# Mutating a minibinder against a DUF86 domain-containing protein

The target was a DUF86 domain-containing protein from Cytophagales.

Target sequence: MSKRSLYILLTDMLEAVDTIQEYTNDLNYESFLNSKMVRDAVVRNVQVLGGAANRIPKPFRDQHATIEWLRIIRTRHILVHDYFGLDYKILWRIITVHLPPLQQSIKQILDIDPLEDADIDQI

Starting binder sequence: SEDEMRLFRNALAFAWENMGQKESLTEEEIRQMLADMLASAEPEDKKLYAKFSEEELLAALRAALEYLFQ

Co-folded model of the target and the binder:
């Protein structure tokens, strides 16, 4: 896999995490439960996140083992809710416990800093 | 049943949270995970688990783990 393809997958992961954070930063568990629109958006973005992580080659994942790759990839299994029901407590734990350190780790790999996020695709 | 579905969901969530980066678990590790799940359970979940035999609880946890390893 090319360095460009890895960059795209990591960027897709970061964008998914950032989107989830944007939708949930001002919420608590009760307000999260009461917003079907937010819950559905979070589920979609966790699926995007897990799908992108699954496509990253194992050698790269092994080099960046501070990221809990298999936990992220396996989230697709706990989002199957039509027959078994979705445990929204675990989804909330993903948002509040697991995503923040992931976000920081991805930013470090991409060498992105909040002060340096002025990269512009306008050109 | 509803109780069996709730048991599976609980086992799935617990296994997902506590399996770490493992790609398989030994029988001893699975039994330890069941013990940990039962020990950490909230009162409502303890009431649920009391409805099942140890064999049924292990079977649910094994099924959850097999699902996660796919």
């Amino acid at each position: 896999m090319s360095k460009r393809s890895l960059y795209i997958l990591l960027t897709d992961m970061l964008e998914a995490v950032d989107t989830i954070q944007e939708y949930t930063n001002d919420l608590n568990y009760e307000s999260f439960l009461n917003s079907k629109m937010v819950r559905d958006a979070v589920v979609r973005n966790v699926q995007v996140l897990g799908g992108a992580a699954n496509r990253i080659p194992k050698p790269f994942r092994d080099q960046h083992a501070t990221i809990e790759w298999l936990r992220i990839i396996r989230t697709r299994h706990i989002l199957v809710h039509d027959y078994f029901g979705l445990d929204y407590k675990i989804l909330w734990r993903i948002i509040t416990v697991h995503l923040p350190p992931l976000q920081q780790s991805i930013k470090q790999i991409l060498d992105i800093d909040p002060l340096e996020d002025a990269d512009i695709d306008q050109i | 049943s509803e109780d069996e579905m709730r048991l599976f969901r609980n086992a799935l969530a617990f296994a997902w949270e506590n399996m770490g980066q493992k790609e398989s678990l030994t029988e001893e590790e699975i039994r330890q995970m069941l013990a940990d799940m039962l020990a950490s359970a909230e009162p409502e979940d303890k009431k649920l688990y009391a409805k099942f035999s140890e064999e049924e609880l292990l079977a649910a946890l094994r099924a959850a783990l097999e699902y996660l390893f796919q």

Nothing was tested at the bench, so every structure and every effect on binding here is a model's prediction.

## 1. F8->Y

For the F8->Y mutant, predicted binding was about the same as for the starting design. In the binder's first helix, F8 had rested against target F84, whereas the tyrosine lay against target H81. Trading one ring partner for another apparently gained nothing, and the starting design remained the reference, the best design so far.

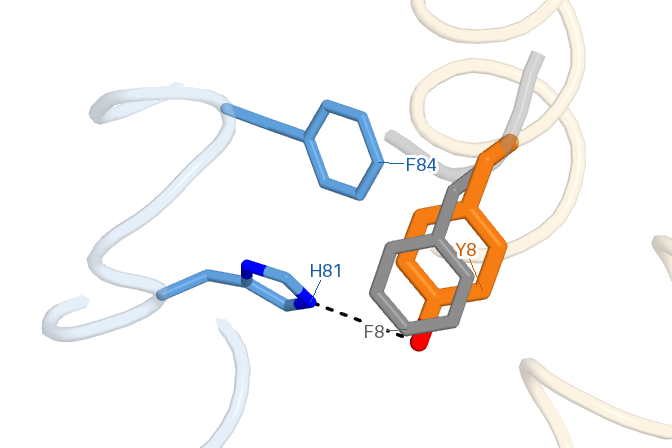
F8->Y is shown with the old side chain in gray, the new one in orange, and target H81 and F84 in blue. Dashes in these pictures mark polar contacts in a single prediction; some don't hold up in repeat predictions, and the text doesn't count them.

## 2. W16->Y

In this model, W16->Y appeared to leave the binder no better or worse at binding. W16, in helix 1, nestled among target R71, R74, T75, I78, I90, I94 and H98 and hydrogen-bonded to the R71 backbone. Tyrosine kept that bond and all those neighbors except H98, suggesting that a smaller polar aromatic could do much the same job. The reference kept W16.

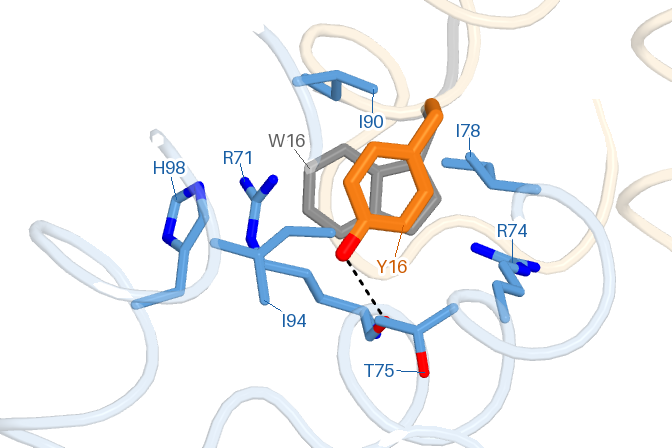
W16->Y is shown among target R71, R74, T75, I78, I90, I94 and H98.

## 3. E17->L

Against the target, the E17->L mutant was predicted to perform worse than the reference. From helix 1, E17 had formed salt bridges with target R71 and R93 and a hydrogen bond to H98. Leucine merely leaned on R93. This basic patch probably favored a carboxylate over a hydrocarbon, and the mutation was dropped.

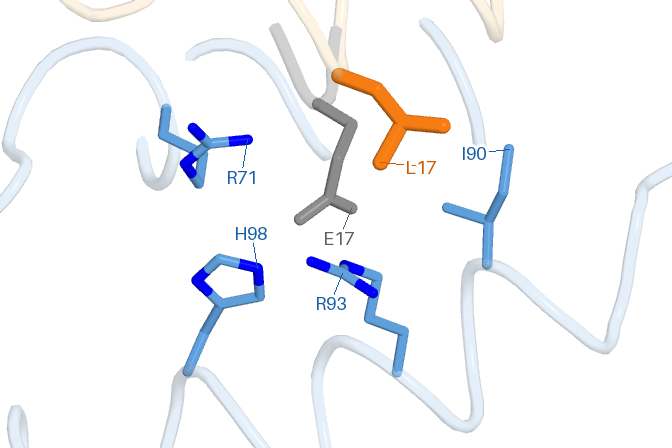
E17->L is shown with target R71, I90, R93 and H98.

## 4. E17->A and F69->Y

Once E17->A and F69->Y were made, the modelled interaction was severely undermined, and neither was kept. Alanine removed the charge facing target R71 and R93, while tyrosine added a hydroxyl to a helix 4 ring that had lain against target R74. The model could not place this binder reliably. Losing the glutamate was a plausible cause, given mutant 3, but the two effects could not be separated.

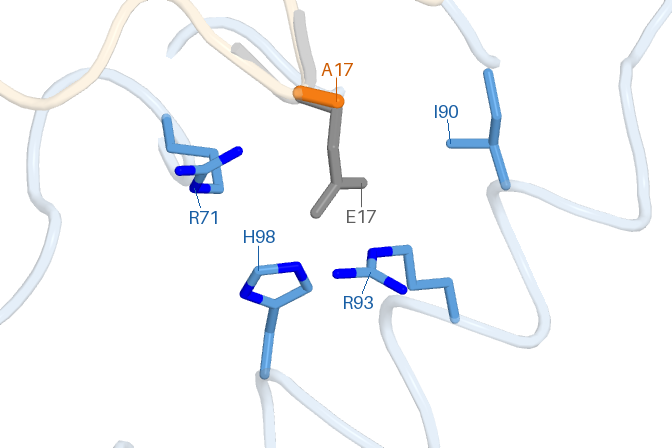
E17->A is shown with target R71, I90, R93 and H98.

## 5. L12->D

The complex bearing L12->D was predicted to be far looser than the reference complex. L12, in helix 1, had made a hydrophobic contact with target I78. No trustworthy arrangement emerged with aspartate, possibly because burying a charge beside isoleucine strips away its water without offering a partner. Leucine stayed.

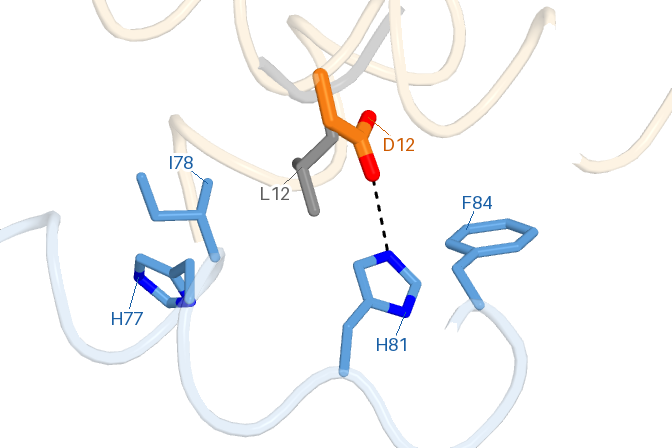
L12->D is shown near target H77, I78, H81 and F84.

## 6. L12->F

Benchmarked against the reference, the L12->F mutant ranked lower for predicted binding and was set aside. Phenylalanine still met target I78 and also reached H77, but binder L68 lost its own contact with that histidine. The larger ring may have crowded the site, which would make shape matter here as well as hydrophobicity.

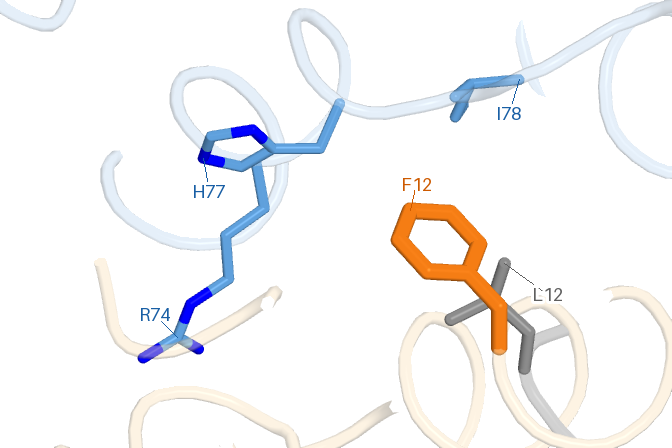
L12->F is shown beside target R74, H77 and I78.

## 7. Y67->S and L68->D

For the mutant combining Y67->S and L68->D, computed binding was far worse. Both original helix 4 side chains had pressed against target H77, and with short polar replacements the binder had no dependable placement. Lost cover over the histidine was a reasonable explanation, though neither mutation could be blamed individually. Both were discarded.

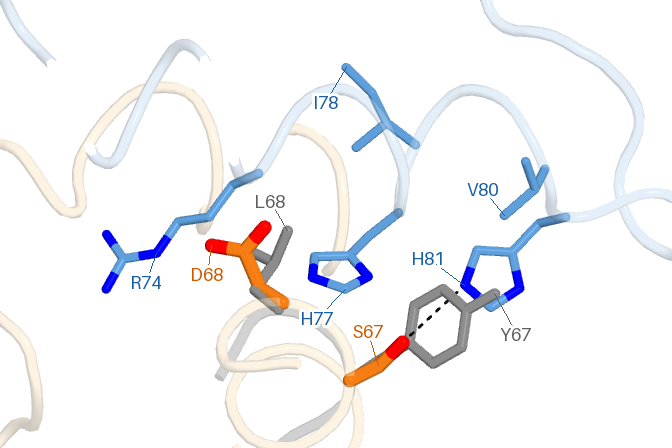
Y67->S and L68->D are shown with target R74, H77, I78, V80 and H81.

## 8. Q21->N

In this model, Q21->N appeared to leave the binder better at binding. Like glutamine, the shorter amide in this binder loop touched target E68 and L70 and hydrogen-bonded to the backbone of W69 and L70.

The differences lay elsewhere. Binder A13 met target I90 and binder E23 met target L70, while target R71 lost its salt bridge with E17 and its bond to the W16 backbone. The loop may have settled differently, but the contacts did not clearly explain the gain. This mutant became the reference.

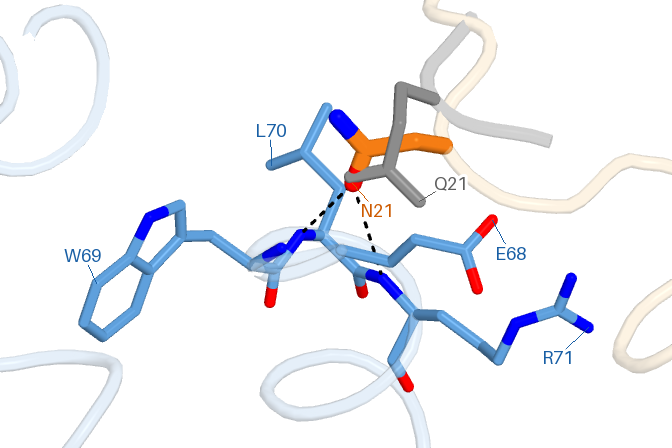
Q21->N is shown with target E68, W69, L70 and R71.

## 9. W16->V

Against the target, the W16->V mutant performed far worse than the reference in the prediction. Tryptophan had spanned a broad surface including target R71, I78 and I94, and with valine no convincing bound structure emerged. Since tyrosine had been tolerated, the small branched side chain probably lacked the necessary reach, and it could not donate a hydrogen bond either. W16 was retained.

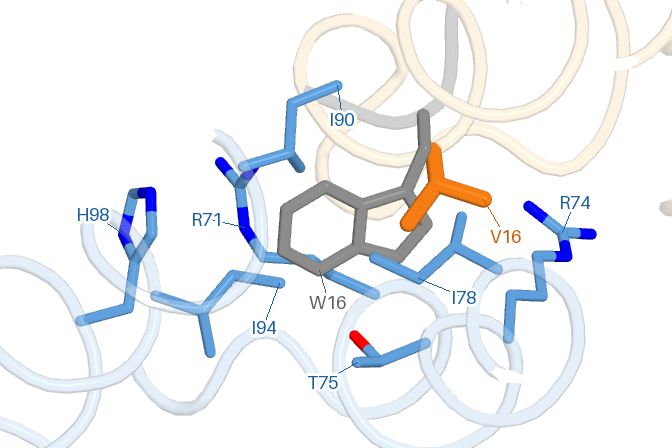
W16->V is shown among target R71, R74, T75, I78, I90, I94 and H98.

## 10. N21->E and Y67->R

Once N21->E and Y67->R were made, the predicted interaction was strengthened. Binder E21 kept the asparagine's contacts, added packing against target W69, and extended its hydrogen bonding to the R71 backbone. A carboxylate is well suited to accepting bonds from consecutive backbone NH groups.

In helix 4, R67 stayed against target H77 and added hydrogen bonds involving each residue's backbone. Binder R9 also gained a bond to the backbone of target G85. Either mutation or both could have produced the improvement, and both entered the new reference.

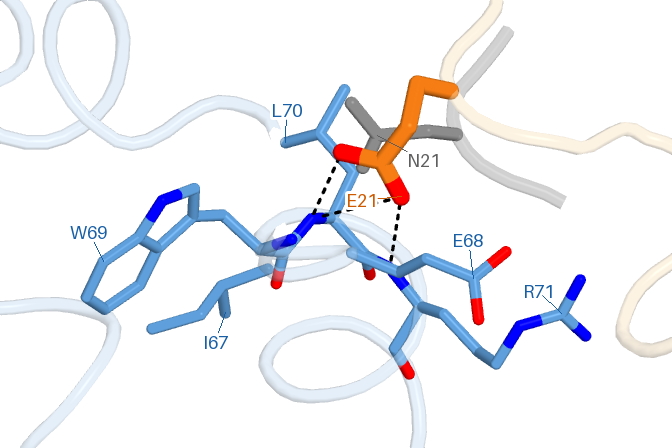
N21->E is shown with target I67, E68, W69, L70 and R71.

## 11. M19->S

The complex bearing M19->S was expected to be looser than the reference complex. M19, in helix 1, had lain against target R74, which serine only grazed. Methionine probably suited the hydrocarbon stretch of the arginine side chain. Binder Q70 picked up contacts with target H77 as binder L68 let go of it. The mutation was not kept.

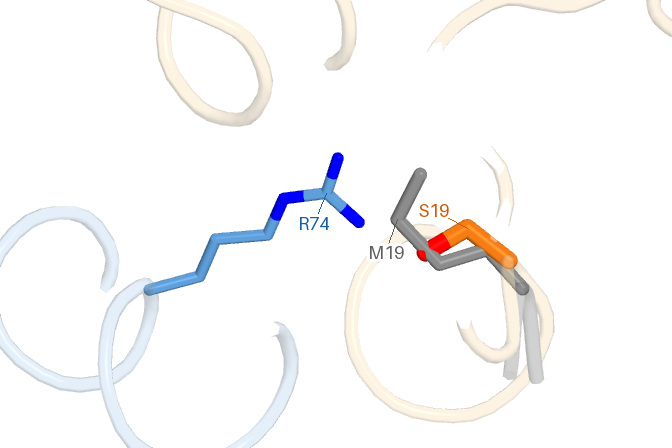
M19->S is shown next to target R74.

## 12. W16->F and E17->T

Benchmarked against the reference, the mutant with W16->F and E17->T ranked far lower for predicted binding. Phenylalanine preserved most of the tryptophan's packing but lost target H98 and the hydrogen bonds with R71. Threonine only brushed target R71 and I90, whereas E17 in this reference had paired with R71 and R93 and bonded to H98. Packing alone seemed insufficient here, although each mutation's share was unknown. Both were dropped.

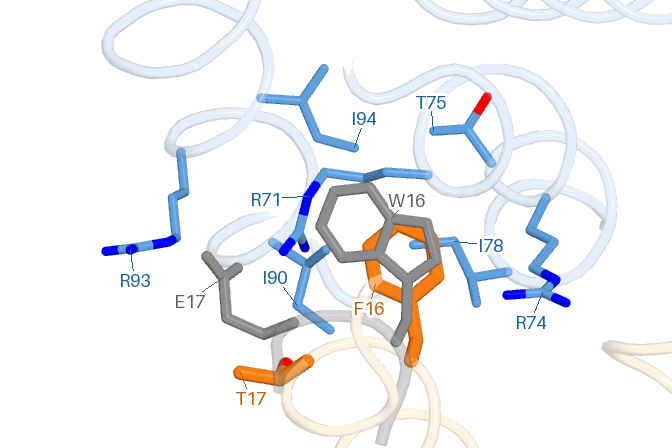
W16->F and E17->T are shown with target R71, R74, T75, I78, I90, R93 and I94.

## 13. Q70->I

For the Q70->I mutant, modelled binding was far worse. The binder's last residue had only skimmed target R76 and H77, and isoleucine settled against H77. Meanwhile, the binder's R67 backbone lost its bond to H77, and its E2 and R9 lost contacts with target F84 and G85, respectively. The binder may have shifted, but the size of the penalty was not well explained. Q70 stayed.

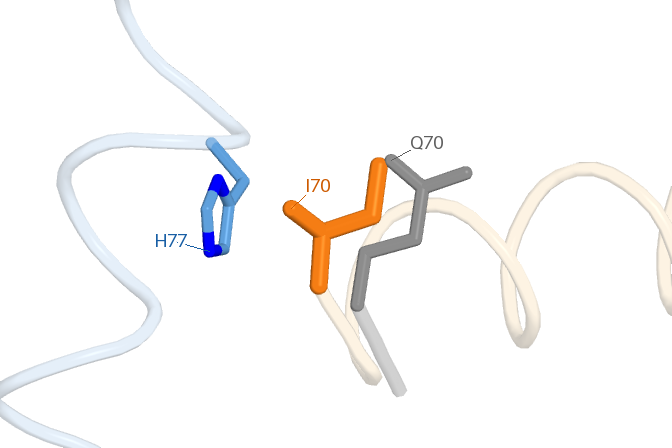
Q70->I is shown beside target H77.

## 14. E21->L and R67->L

In this model, E21->L with R67->L appeared to leave the binder far worse at binding. L21 touched only target E68, and its side chain could not replace the hydrogen bonds to the W69, L70 and R71 backbone. L67 remained against target H77 but no longer bonded to that residue's backbone. These polar losses together probably accounted for the decline, and the reference was unchanged.

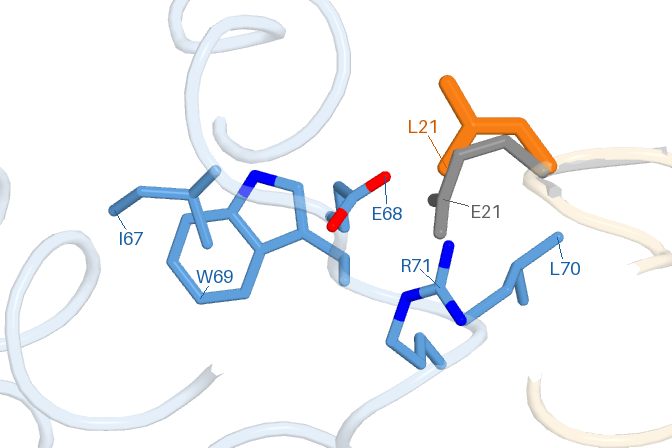
E21->L is shown with target I67, E68, W69, L70 and R71.

## 15. A11->V

Against the target, the A11->V mutant was predicted to perform on par with the reference. Neither residue at this helix 1 position made lasting contact with the target. Binder F8, R9 and L12 gained contact with target F84 while binder E2 lost it and some hydrogen bonding lapsed, with no evident net benefit. Alanine was kept.

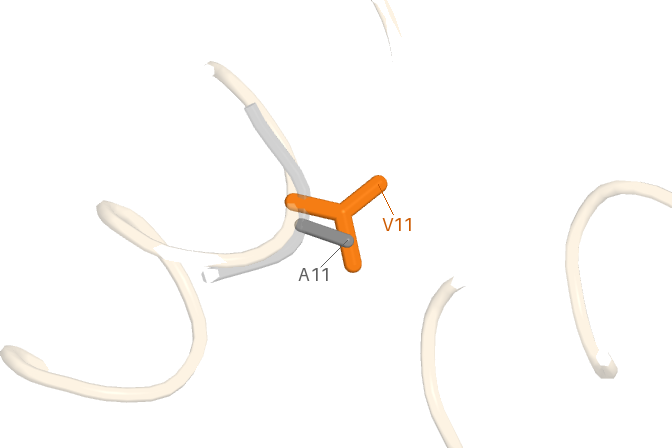
A11->V is shown with no target residue close enough to be drawn.

## 16. R67->T

Once R67->T was made, the computed interaction was weakened. Threonine sat against target H81, giving up the arginine's packing and hydrogen bonds at H77, and binder L68 also lost H77. This suggested that the long side chain helped hold helix 4 there, though it did not establish that arginine beat the original tyrosine. R67 remained.

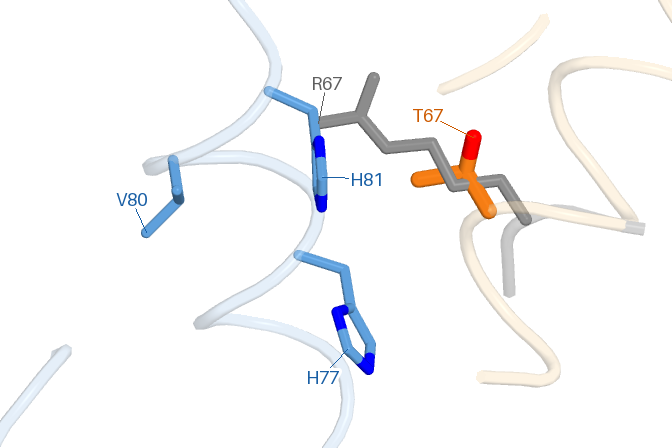
R67->T is shown with target H77, V80 and H81.

## 17. E2->M

The complex bearing E2->M was predicted to be tighter than the reference complex. Near the start of helix 1, glutamate had touched target F84, while methionine covered both Y83 and F84. A flexible nonpolar side chain probably suited these aromatic loop residues better than a charge did. Binder R6 and R9 also closed onto F84, and R9 formed a salt bridge with target D82. This mutant became the reference.

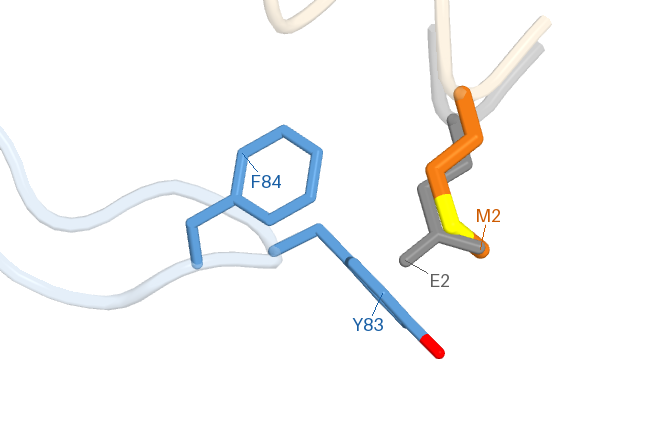
E2->M is shown against target Y83 and F84.

## 18. W16->Y

Benchmarked against the updated reference, W16->Y ranked about equally for predicted binding. Tyrosine preserved the hydrogen bonds with target R71 and again kept all the packing except at H98. The agreement with mutant 2 suggested that this tolerance carried across backgrounds. W16 stayed in place.

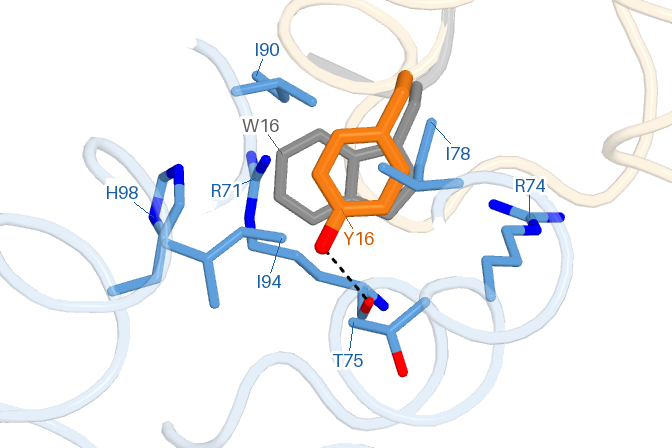
W16->Y is shown with target R71, R74, T75, I78, I90, I94 and H98.

## The final design and what the predictions favored

The best design was mutant 17, carrying E2->M, Q21->E (by way of asparagine) and Y67->R. Its predicted binding was far better than that of the starting design, and its interface was modelled with confidence.

Final binder sequence: SMDEMRLFRNALAFAWENMGEKESLTEEEIRQMLADMLASAEPEDKKLYAKFSEEELLAALRAALERLFQ

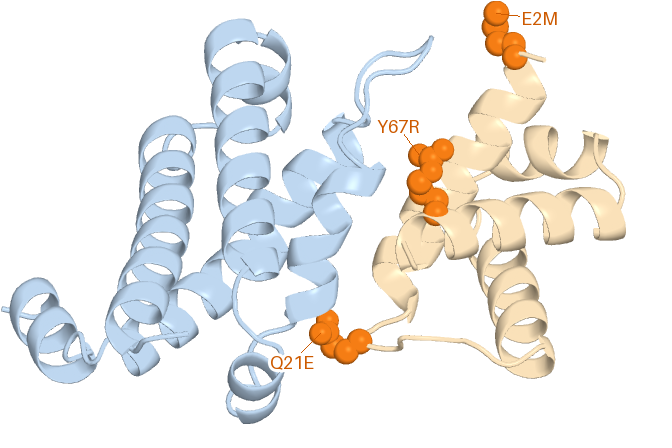
The whole final complex is shown with the target in pale blue, the binder in pale orange, and side chains that differ from the start as orange spheres.

At the heart of the interface, the predictions favored a large aromatic able to donate a hydrogen bond at binder position 16, either tryptophan or tyrosine. Around it they favored leucine at 12 against target I78, glutamate at 17 facing target R71, R93 and H98, and methionine at 19 along target R74.

Further out, they favored a hydrogen-bond acceptor at binder position 21 for the target backbone from W69 to R71, and methionine at 2 for target Y83 and F84. In helix 4, the best design held target H77 with arginine at 67 and leucine at 68.

The predictions argued against aspartate or phenylalanine at binder position 12, small side chains at 16 or 19, removal of the carboxylate at 17, threonine at 67 and isoleucine at 70. Leucines at 21 and 67, and short polar residues at 67 and 68, were disfavored as pairs. Added hydrophobicity appeared to help beside the target's aromatic loop, but mutants that put it in place of salt bridges or hydrogen bonds to the target backbone were predicted to bind worse.